# Substitutions in an antibody Fv against a Rap1a immunity protein

A surface that mixes charged and nonpolar groups poses a double problem: a binder must cover the nonpolar side chains without burying a charge that has no partner. The site on this Rap1a immunity protein domain-containing protein from Burkholderia was such a surface, with arginines among leucines, methionines and prolines.

Target sequence: MRTRYKAAAAAFLFATTIGAHAEITTGAKLQEWLSSNDGALHLAATMYIVGVLDDDGVLQAAEMKGLMKPDQAPRHLCASGKAKGPELQQSVARMLNERPELKRMPAVLAVRAALARDYPCS

Starting Fv: VH: EVQLVQSGAEVKKPGASVKVSCKASGYTSDLYLMHWVRQAPGQGLEWIGGIFVGVNLTKYRRKFQGRVTMTADTSTSTVYMELSSLRSEDTAVYYCTRLEYRDDYYFFAYWGQGTLVTVSS VL: DVQVTQSPSSLSASVGDRVTITCRSSQSTHGYDGNDDLSWYLHKPGKAPQLLIYGASNRASGVPDRFSGSGSGTDFTLTISSLQPEDFATYYCLQEDEFLYTFGQGTKVEIK

Co-folded model of the target and the binder:
């Protein structure tokens, strides 16, 4: 899976073209944030991971209210109450190290794979 | 060495559903991407969609959205593709194939033997 | 949606001939790291597709040296330097874009 390079860099190189597109945060970008000495980048990584957990919580709620069938939702995550920021970061960093194919994919895949493995619901 | 073994041929009536299985062996990870490709008689290869096993996330070609469902049973290393509301144009050989990653590239190196699905009145 | 067009749709050739097949994509295959995820497959009736080339130019394990791939961006070429009897088949290129995979329409290589 390739990040569509149409927003900042490709659009500028292409000169005033089609309009900006939001860039997907890749596993490689998230790994860069996780390994940085910059506290703002570490915070960005944590907020990304927490955002995935929040979205999963919304999907769980939709399932419980009958708005979504269980077989239409991704495998749910149960890291809330079991892990804090540094533990979440370590789990995701391990996954990206173990599975380099995830680096070229949207970061959400690495987050969900890591947290589903390390913090299963059951 | 990876092997993908599919379920046997199916004959269906229009409007029915079919569920094809693909059992993976030779690779013990619970985390992998399985895809489905079909070929109708006289036509080229057509990608249908894929499932990220272990995470249970799916992506489907738009024309199949709403008619195809992919699921996985990690305890048996088996992936399923179900295609509903069958039409005669769904007659095809259906292949499972696993996405591989080597030298920073993605490709399909391992394929199932194919499952013929025939849809006829 | 990405469109992938192969040329020619079919060709007739003799054993020993040099064969060239082209694949043109409506969008660049470059990923965020500049990689071209274009691959080439051989398909014979009654058999599963067989990977020949990945990443535009890398031969898969066990694929003979007569097969080579080249190109980048939107234009790619598969070359068979000296056609053998087992090479009469249909050839497909494959491009990935945002988790969607698109095959070219195929090039049938027939014995003359």
């Amino acid at each position: 899976m390739r990040t569509r390079y149409k927003a900042a860099a490709a659009a500028f190189l292409f000169a005033t073209t089609i309009g900006a597109h939001a860039e997907i945060t890749t596993g490689a970008k998230l790994q860069e944030w996780l390994s940085s000495n910059d506290g703002a980048l570490h915070l960005a990584a944590t907020m990304y991971i927490v955002g995935v957990l929040d979205d999963d919580g919304v999907l769980q709620a939709a399932e419980m209210k009958g708005l979504m069938k269980p077989d239409q939702a991704p495998r749910h995550l149960c890291a809330s109450g079991k892990a804090k920021g540094p533990e979440l970061q370590q789990s995701v960093a391990r996954m990206l190290n173990e599975r380099p194919e995830l680096k070229r994919m949207p970061a959400v895949l690495a987050v969900r794979a890591a947290l589903a493995r390390d913090y299963p619901c059951s | 060495e990876v092997q993908l073994v599919q379920s046997g041929a199916e004959v269906k009536k229009p409007g029915a559903s079919v569920k094809v299985s693909c059992k993976a062996s030779g690779y013990t990870s619970d985390l992998y991407l399985m895809h489905w490709v079909r070929q109708a008689p006289g036509q080229g290869l057509e990608w249908i969609g894929g499932i990220f096993v272990g995470v249970n996330l799916t992506k489907y070609r738009r024309k199949f959205q709403g008619r195809v469902t992919m699921t996985a049973d990690t305890s048996t290393s088996t992936v399923y593709m179900e295609l509903s509301s069958l039409r005669s144009e769904d007659t095809a050989v259906y292949y499972c194939t696993r996405l591989e990653y080597r030298d920073d590239y993605y490709f399909f190196a391992y394929w199932g033997q194919g499952t013929l699905v025939t849809v006829s009145s | 949606d990405v469109q992938v067009t192969q040329s020619p749709s079919s060709l007739s050739a003799s054993v020993g001939d040099r064969v060239t097949i082209t694949c043109r994509s409506s969008q660049s295959t470059h990923g965020y790291d500049g990689n071209d995820d274009l691959s080439w497959y051989l398909h014979k009736p009654g058999k599963a597709p067989q990977l020949l080339i990945y990443g535009a130019s890398n031969r898969a394990s066990g694929v003979p040296d007569r097969f080579s791939g080249s190109g980048s961006g939107t234009d790619f070429t598969l070359t068979i330097s000296s056609l053998q009897p087992e090479d009469f088949a249909t050839y497909y290129c494959l491009q990935e874009d945002e988790f969607l995979y698109t095959f070219g329409q195929g090039t049938k290589v027939e014995i003359k």

All complexes were computed models, so both contacts and binding outcomes were predictions, not measurements. H: and L: mark the antibody's heavy and light chains, target residues have no prefix, and numbering is sequential along each chain.

Initially, CDR-H1 met Arg99, CDR-H2 lay against the Ala73 to Arg75 loop and nearby helices, and CDR-H3 and the light chain surrounded Arg104 and Met105. Each candidate was made from, and compared with, the best design so far.

## L:Asp37 to Tyr and L:Gln95 to Glu

Predicted affinity fell sharply. L:Asp37 in CDR-L1 had formed a salt bridge with Arg104, while L:Gln95 had no stable contact. The candidate could not be placed reliably on the target, so the lost charge pair was only a likely cause.

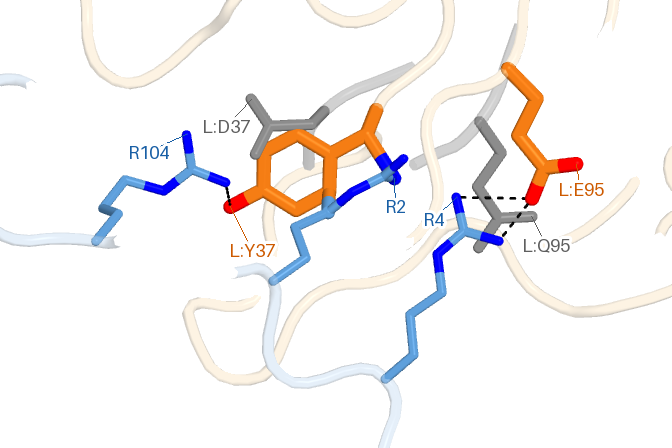
L:Asp37 to Tyr and L:Gln95 to Glu are shown with Arg2, Arg4 and Arg104, with old side chains gray, new ones orange and target residues blue. Only one of the repeated predictions is pictured each time, with dashes for its possible hydrogen bonds; only those that persist from model to model count as bonds in the text.

## H:Asn56 to Leu, L:Tyr32 to Leu and L:Glu96 to Tyr

Predicted affinity was essentially unchanged. H:Leu56 traded a hydrogen bond to the Ala73 backbone for packing against Pro74, and L:Leu32 lost the tyrosine's contacts with Ala28 and Arg104. L:Tyr96 gained a hydrogen bond to the Arg104 backbone, perhaps compensating. None was carried forward.

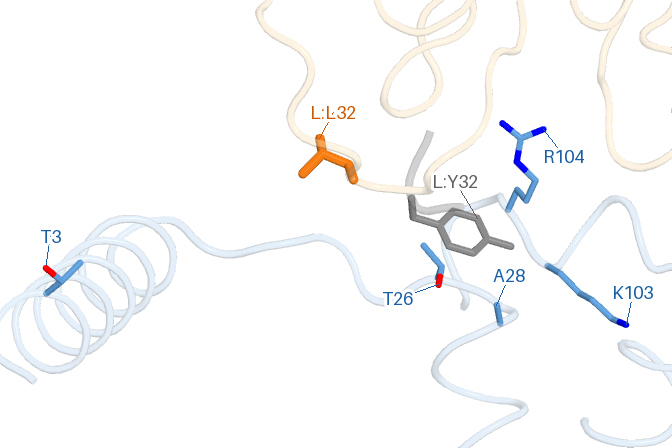
L:Tyr32 to Leu is shown with Thr26, Ala28 and Arg104.

## H:Tyr101 to His, L:Asp97 to Gln and L:Glu98 to Gln

This candidate was expected to be a much weaker binder, and its placement was uncertain. H:Tyr101 in CDR-H3 had rested against Pro100 and Glu101, which a smaller, more polar ring might cover poorly. Neither CDR-L3 carboxylate had a lasting contact, though their charge could have mattered.

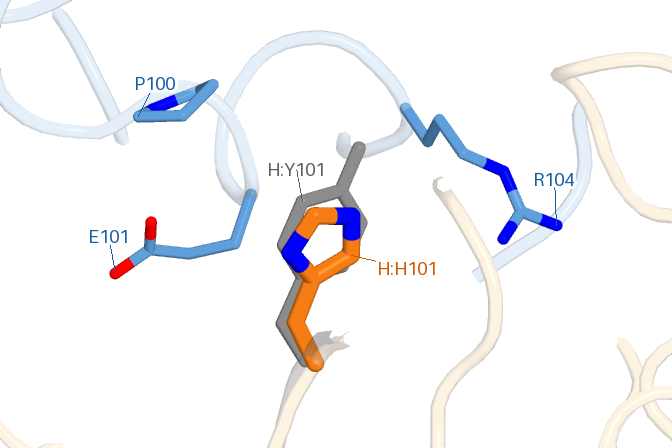
H:Tyr101 to His is overlaid on the earlier pose beside Pro100 and Glu101.

## H:Leu31 to Val, H:Leu57 to Ile and L:Thr29 to Leu

These substitutions were predicted to weaken binding. H:Leu31 had touched Met95 and Ala113, H:Leu57 had touched Pro74, and L:Thr29 had no regular partner. Side chains branching nearer the backbone may have fitted less well, but no dependable model emerged to show this.

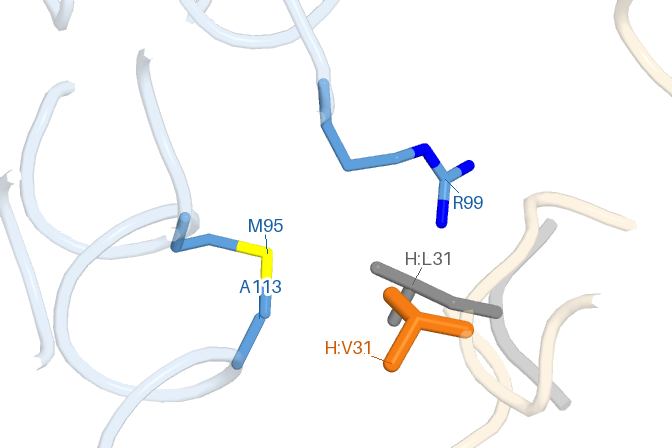
H:Leu31 to Val is shown with Met95, Arg99 and Ala113.

## H:Asn56 to Tyr, L:Glu98 to Ile and L:Phe99 to Val

The candidate performed about equally in silico and was not kept. H:Tyr56 lay against Arg75 instead of bonding to Ala73. L:Val99 retained Met105 but lost the ring's reach to Pro106 and Leu109, while L:Ile98 stayed unengaged. New packing between H:Leu57 and Arg112 may have helped offset the losses.

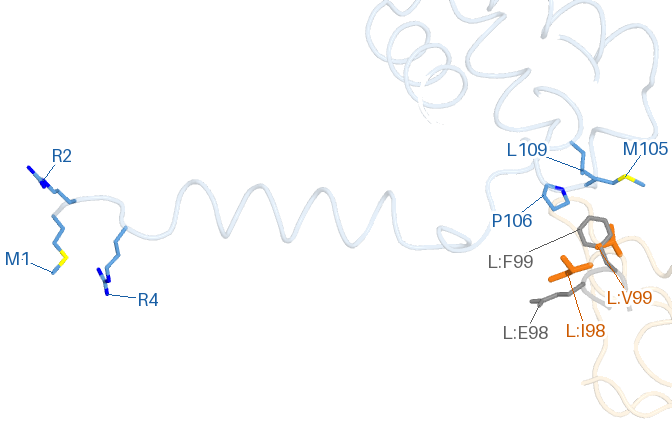
L:Phe99 to Val and L:Glu98 to Ile are shown with Met105, Pro106 and Leu109.

## H:Val55 to Ala, L:Asp33 to Trp and L:Glu96 to Val

Predicted affinity was far lower, and the binding geometry was unresolved. H:Val55 had packed against Arg112 and Ala113, L:Asp33 had paired with Arg104, and L:Glu96 had no persistent contact. Reduced packing and a missing salt bridge were both plausible causes.

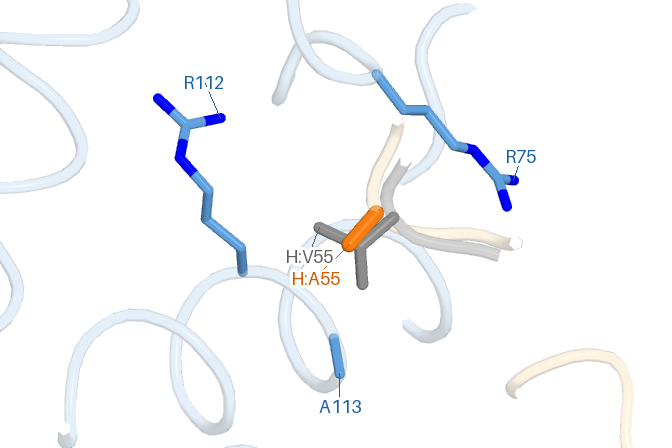
H:Val55 to Ala is overlaid on the earlier pose beside Arg75, Arg112 and Ala113.

## H:Val55 to Asp, H:Tyr106 to Asp and L:Glu98 to Gln

This combination underperformed severely in silico and gave no trustworthy complex. H:Tyr106 had covered Glu101, Arg104 and Met105. Aspartate is costly to withdraw from water, so it probably suited neither this packing position nor that of H:Val55.

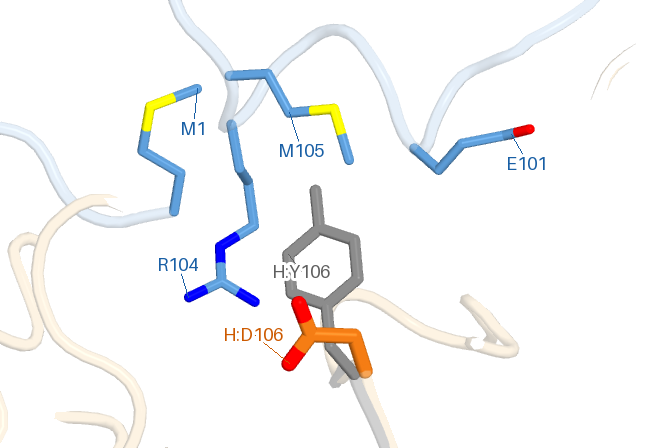
H:Tyr106 to Asp is overlaid on the earlier pose beside Glu101, Arg104 and Met105.

## L:Gly31 to Asn and L:Asp97 to Pro

Predicted affinity held roughly level. Neither original residue had engaged the target consistently, nor did the proline. L:Asn31 added a hydrogen bond to Arg104, which may merely have replaced one to water. The starting Fv remained the best design so far.

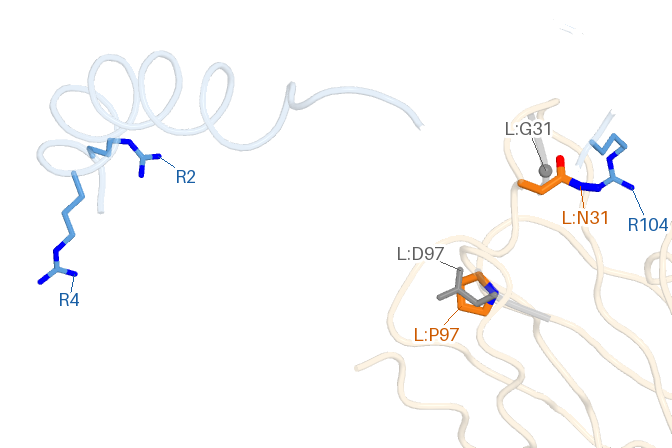
L:Gly31 to Asn and L:Asp97 to Pro are shown with Arg2, Arg4 and Arg104.

## H:Leu33 to Phe and H:Tyr106 to Phe

Predicted affinity rose sharply, and both substitutions were carried forward. In CDR-H1, H:Leu33 had reached only Met105, whereas the ring also met Leu102 and Leu109. H:Phe106 preserved the tyrosine's packing without its hydrogen bond to the Glu101 backbone. Elsewhere, H:Asn56 gained contact with Pro74 and H:Ser29 lost its bond to Arg99. Fuller nonpolar burial plausibly outweighed the lost bonds, although neither substitution was tested alone.

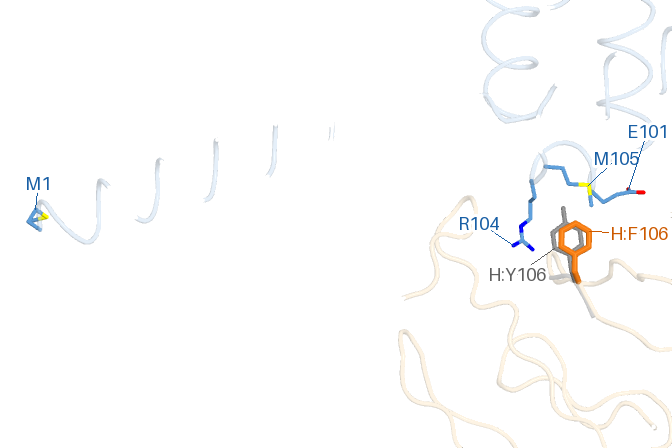
H:Tyr106 to Phe is shown with Glu101, Arg104 and Met105.

## H:Phe52 to Leu, H:Asn56 to Gly and H:Leu57 to Met

These CDR-H2 substitutions were predicted to weaken binding greatly. H:Phe52 had spanned Leu102, Leu109 and Ala113, but leucine reached only Leu109, and H:Phe33 lost Leu102 and Leu109. Glycine gave up most contact with Pro74, while H:Met57 kept its predecessor's partners. The pattern suggested that the two rings supported each other's packing.

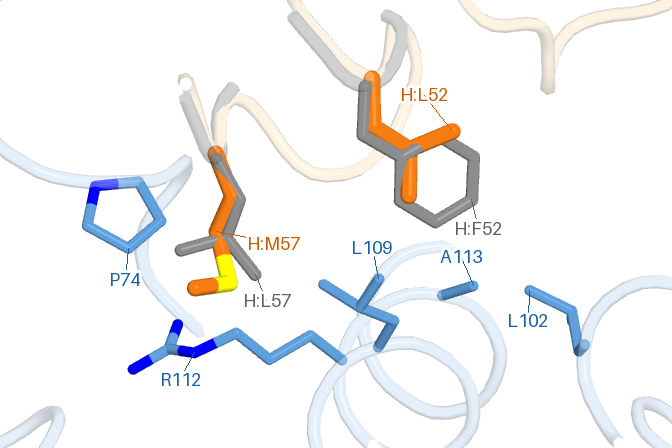
H:Leu57 to Met and H:Phe52 to Leu are shown with Pro74, Leu102, Leu109 and Arg112.

## H:Asn56 to Gly and L:Leu100 to Tyr

Predicted affinity was lower. Glycine only grazed Pro74, where asparagine had packed, and neither L:Leu100 nor its replacement held a target contact. Lost packing or a more flexible CDR-H2 could have been responsible.

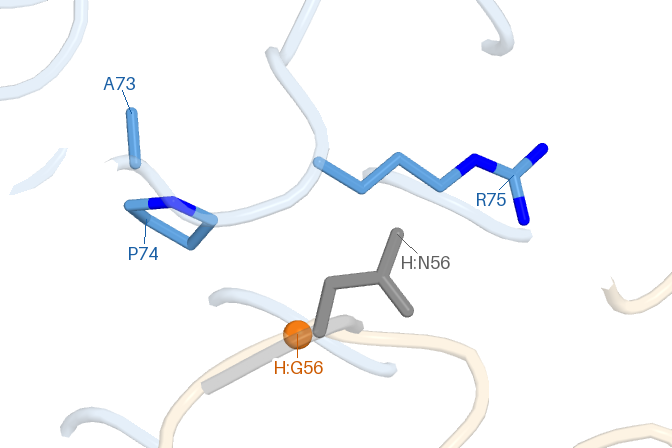
H:Asn56 to Gly is shown with Ala73, Pro74 and Arg75.

## H:Asn56 to Trp and L:Asp37 to Trp

The pair underperformed by a wide margin in silico. H:Trp56 kept Pro74 and added Arg75, but L:Trp37 scarcely reached Arg104, and H:Phe106 also lost that arginine. As with the earlier tyrosine replacing L:Asp37, removal of the salt bridge was the likely problem.

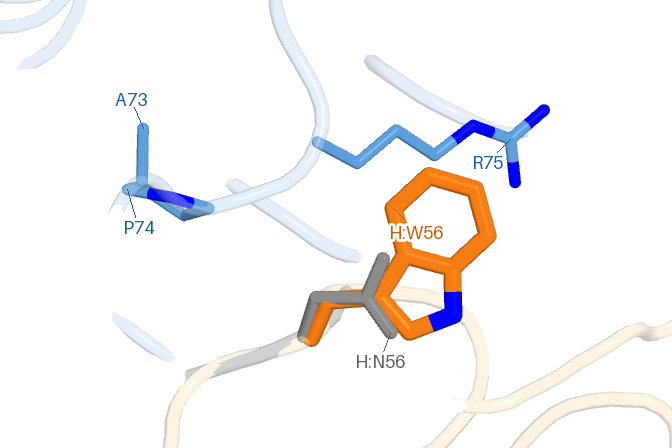
H:Asn56 to Trp is shown with Ala73, Pro74 and Arg75.

## H:Ser29 to Ile, H:Asn56 to Ile and L:Glu96 to Asp

A much weaker binder was predicted. H:Ile29 lost serine's faint contact with Arg99, H:Ile56 merely brushed the Pro74 loop, and L:Asp96 found no partner. H:Leu31 stopped packing against Arg99, and H:Phe33 against Leu102 and Met105, suggesting a disturbance that spread into the nonpolar center.

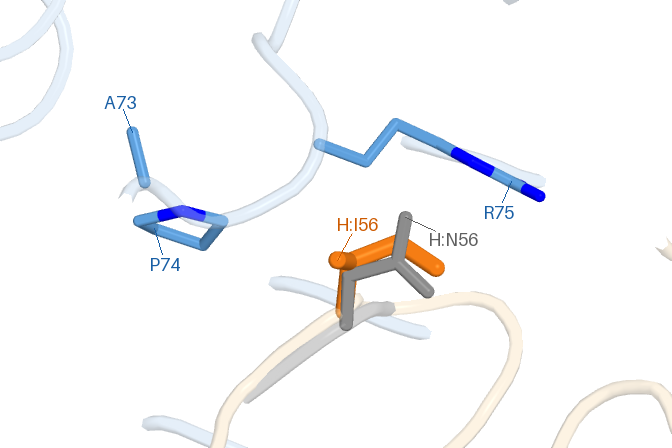
H:Asn56 to Ile is shown with Ala73, Pro74 and Arg75.

## H:Leu57 to Met and L:Asn35 to Tyr

This candidate outperformed the best design so far in silico and replaced it. Flexible methionine kept Pro74, Leu109 and Arg112 and extended to Val108. L:Tyr35 packed against Arg104, which asparagine had hardly reached. Either gain could have contributed, and the earlier loss with H:Met57 probably arose from its companion substitutions.

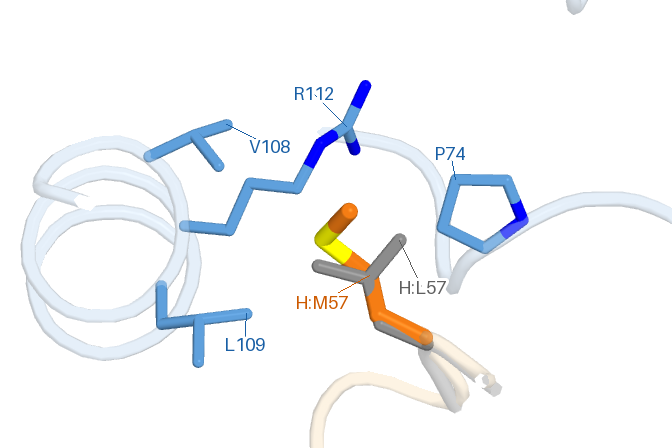
H:Leu57 to Met is shown with Pro74, Val108, Leu109 and Arg112.

## H:Tyr101 to His, H:Tyr105 to Trp and L:Phe99 to Trp

Predicted affinity fell. H:His101 kept its packing partners and added a hydrogen bond to Glu101, H:Trp105 lost a marginal contact with Arg104, and L:Trp99 exchanged Met105 and Pro106 for Leu109. The Fv shifted, and H:Asp104 and L:Tyr35 lost their hold on Arg104, perhaps because the bulkier rings needed room.

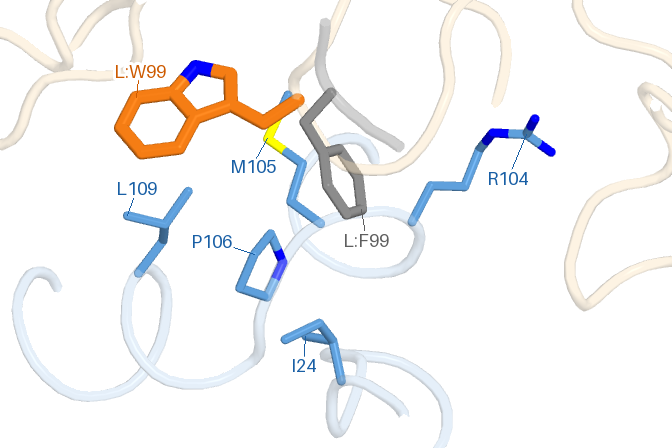
L:Phe99 to Trp is shown with Met105, Pro106 and Leu109.

## H:Ser29 to Asp, H:Tyr101 to Phe and L:His30 to Gln

These substitutions were predicted to strengthen binding, and all were kept. H:Asp29 turned a glancing contact with Arg99 into a salt bridge. H:Phe101 still covered Pro100 and Glu101, and L:Gln30, like histidine, lacked a stable partner. Framework residue H:Thr69 also met Asp71. The new charge pair was the simplest explanation, though it was not isolated.

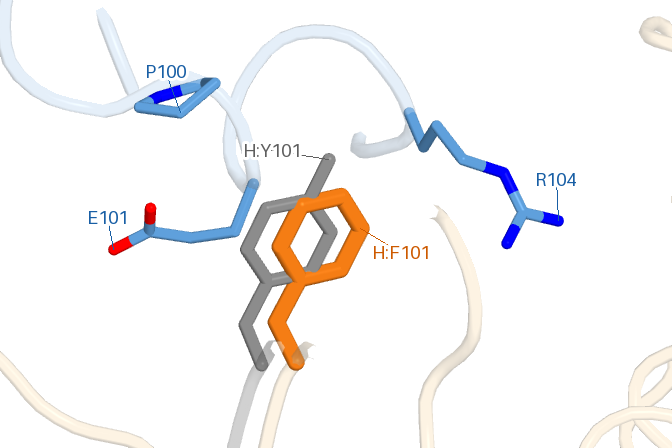
H:Tyr101 to Phe is shown with Pro100, Glu101 and Arg104.

## H:Asp29 to Glu and L:Asp33 to Ile

Predicted affinity dropped steeply. Glutamate preserved the salt bridge to Arg99, but isoleucine abolished that of L:Asp33 to Arg104. The latter seemed the likelier cause, consistent with the earlier candidate carrying L:Trp33.

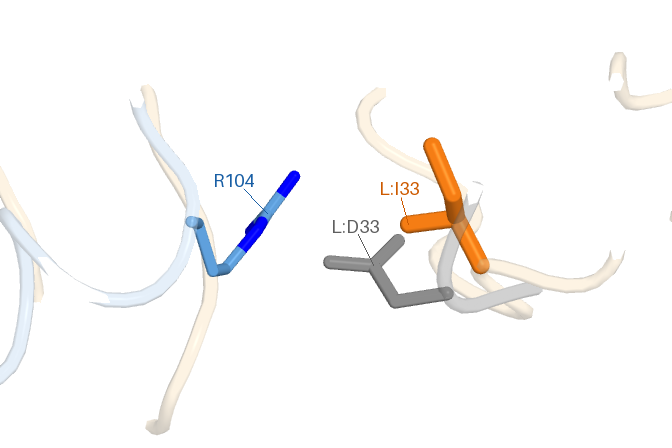
L:Asp33 to Ile is shown with Arg104.

## The resulting design

The best design overall combined H:Ser29 to Asp, H:Leu33 to Phe, H:Leu57 to Met, H:Tyr101 to Phe, H:Tyr106 to Phe, L:His30 to Gln and L:Asn35 to Tyr. Its interface was modeled with confidence, and it was expected to be a far stronger binder than the starting Fv.

Final Fv: VH: EVQLVQSGAEVKKPGASVKVSCKASGYTDDLYFMHWVRQAPGQGLEWIGGIFVGVNMTKYRRKFQGRVTMTADTSTSTVYMELSSLRSEDTAVYYCTRLEFRDDYFFFAYWGQGTLVTVSS VL: DVQVTQSPSSLSASVGDRVTITCRSSQSTQGYDGYDDLSWYLHKPGKAPQLLIYGASNRASGVPDRFSGSGSGTDFTLTISSLQPEDFATYYCLQEDEFLYTFGQGTKVEIK

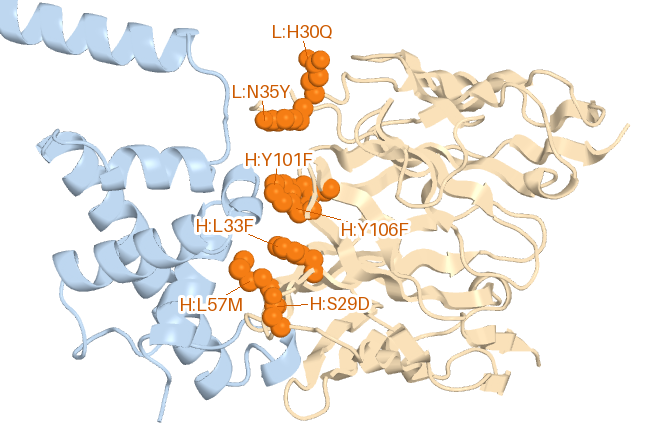
The final complex is shown with the target pale blue, the binder pale orange and the substituted side chains as orange spheres.

The predictions favored large nonpolar side chains at the center: H:Phe33 and H:Phe52 over Leu102 and Leu109, H:Phe106 against Met105, and H:Met57 reaching Val108. H:Leu31, H:Val55 and H:Phe101 extended this packing, while the CDR-H2 backbone hydrogen-bonded to Arg75. Around that center they favored carboxylates facing arginines, with H:Asp29 at Arg99 and both L:Asp33 and L:Asp37 at Arg104, alongside the ring of L:Tyr35.

Because substitutions always came in groups, individual preferences remained inferences. Within that limit, the predictions argued against removing either aspartate paired with Arg104, shrinking or charging the heavy chain's packing residues, replacing H:Asn56 with glycine, or crowding the CDR3 loops with tryptophan.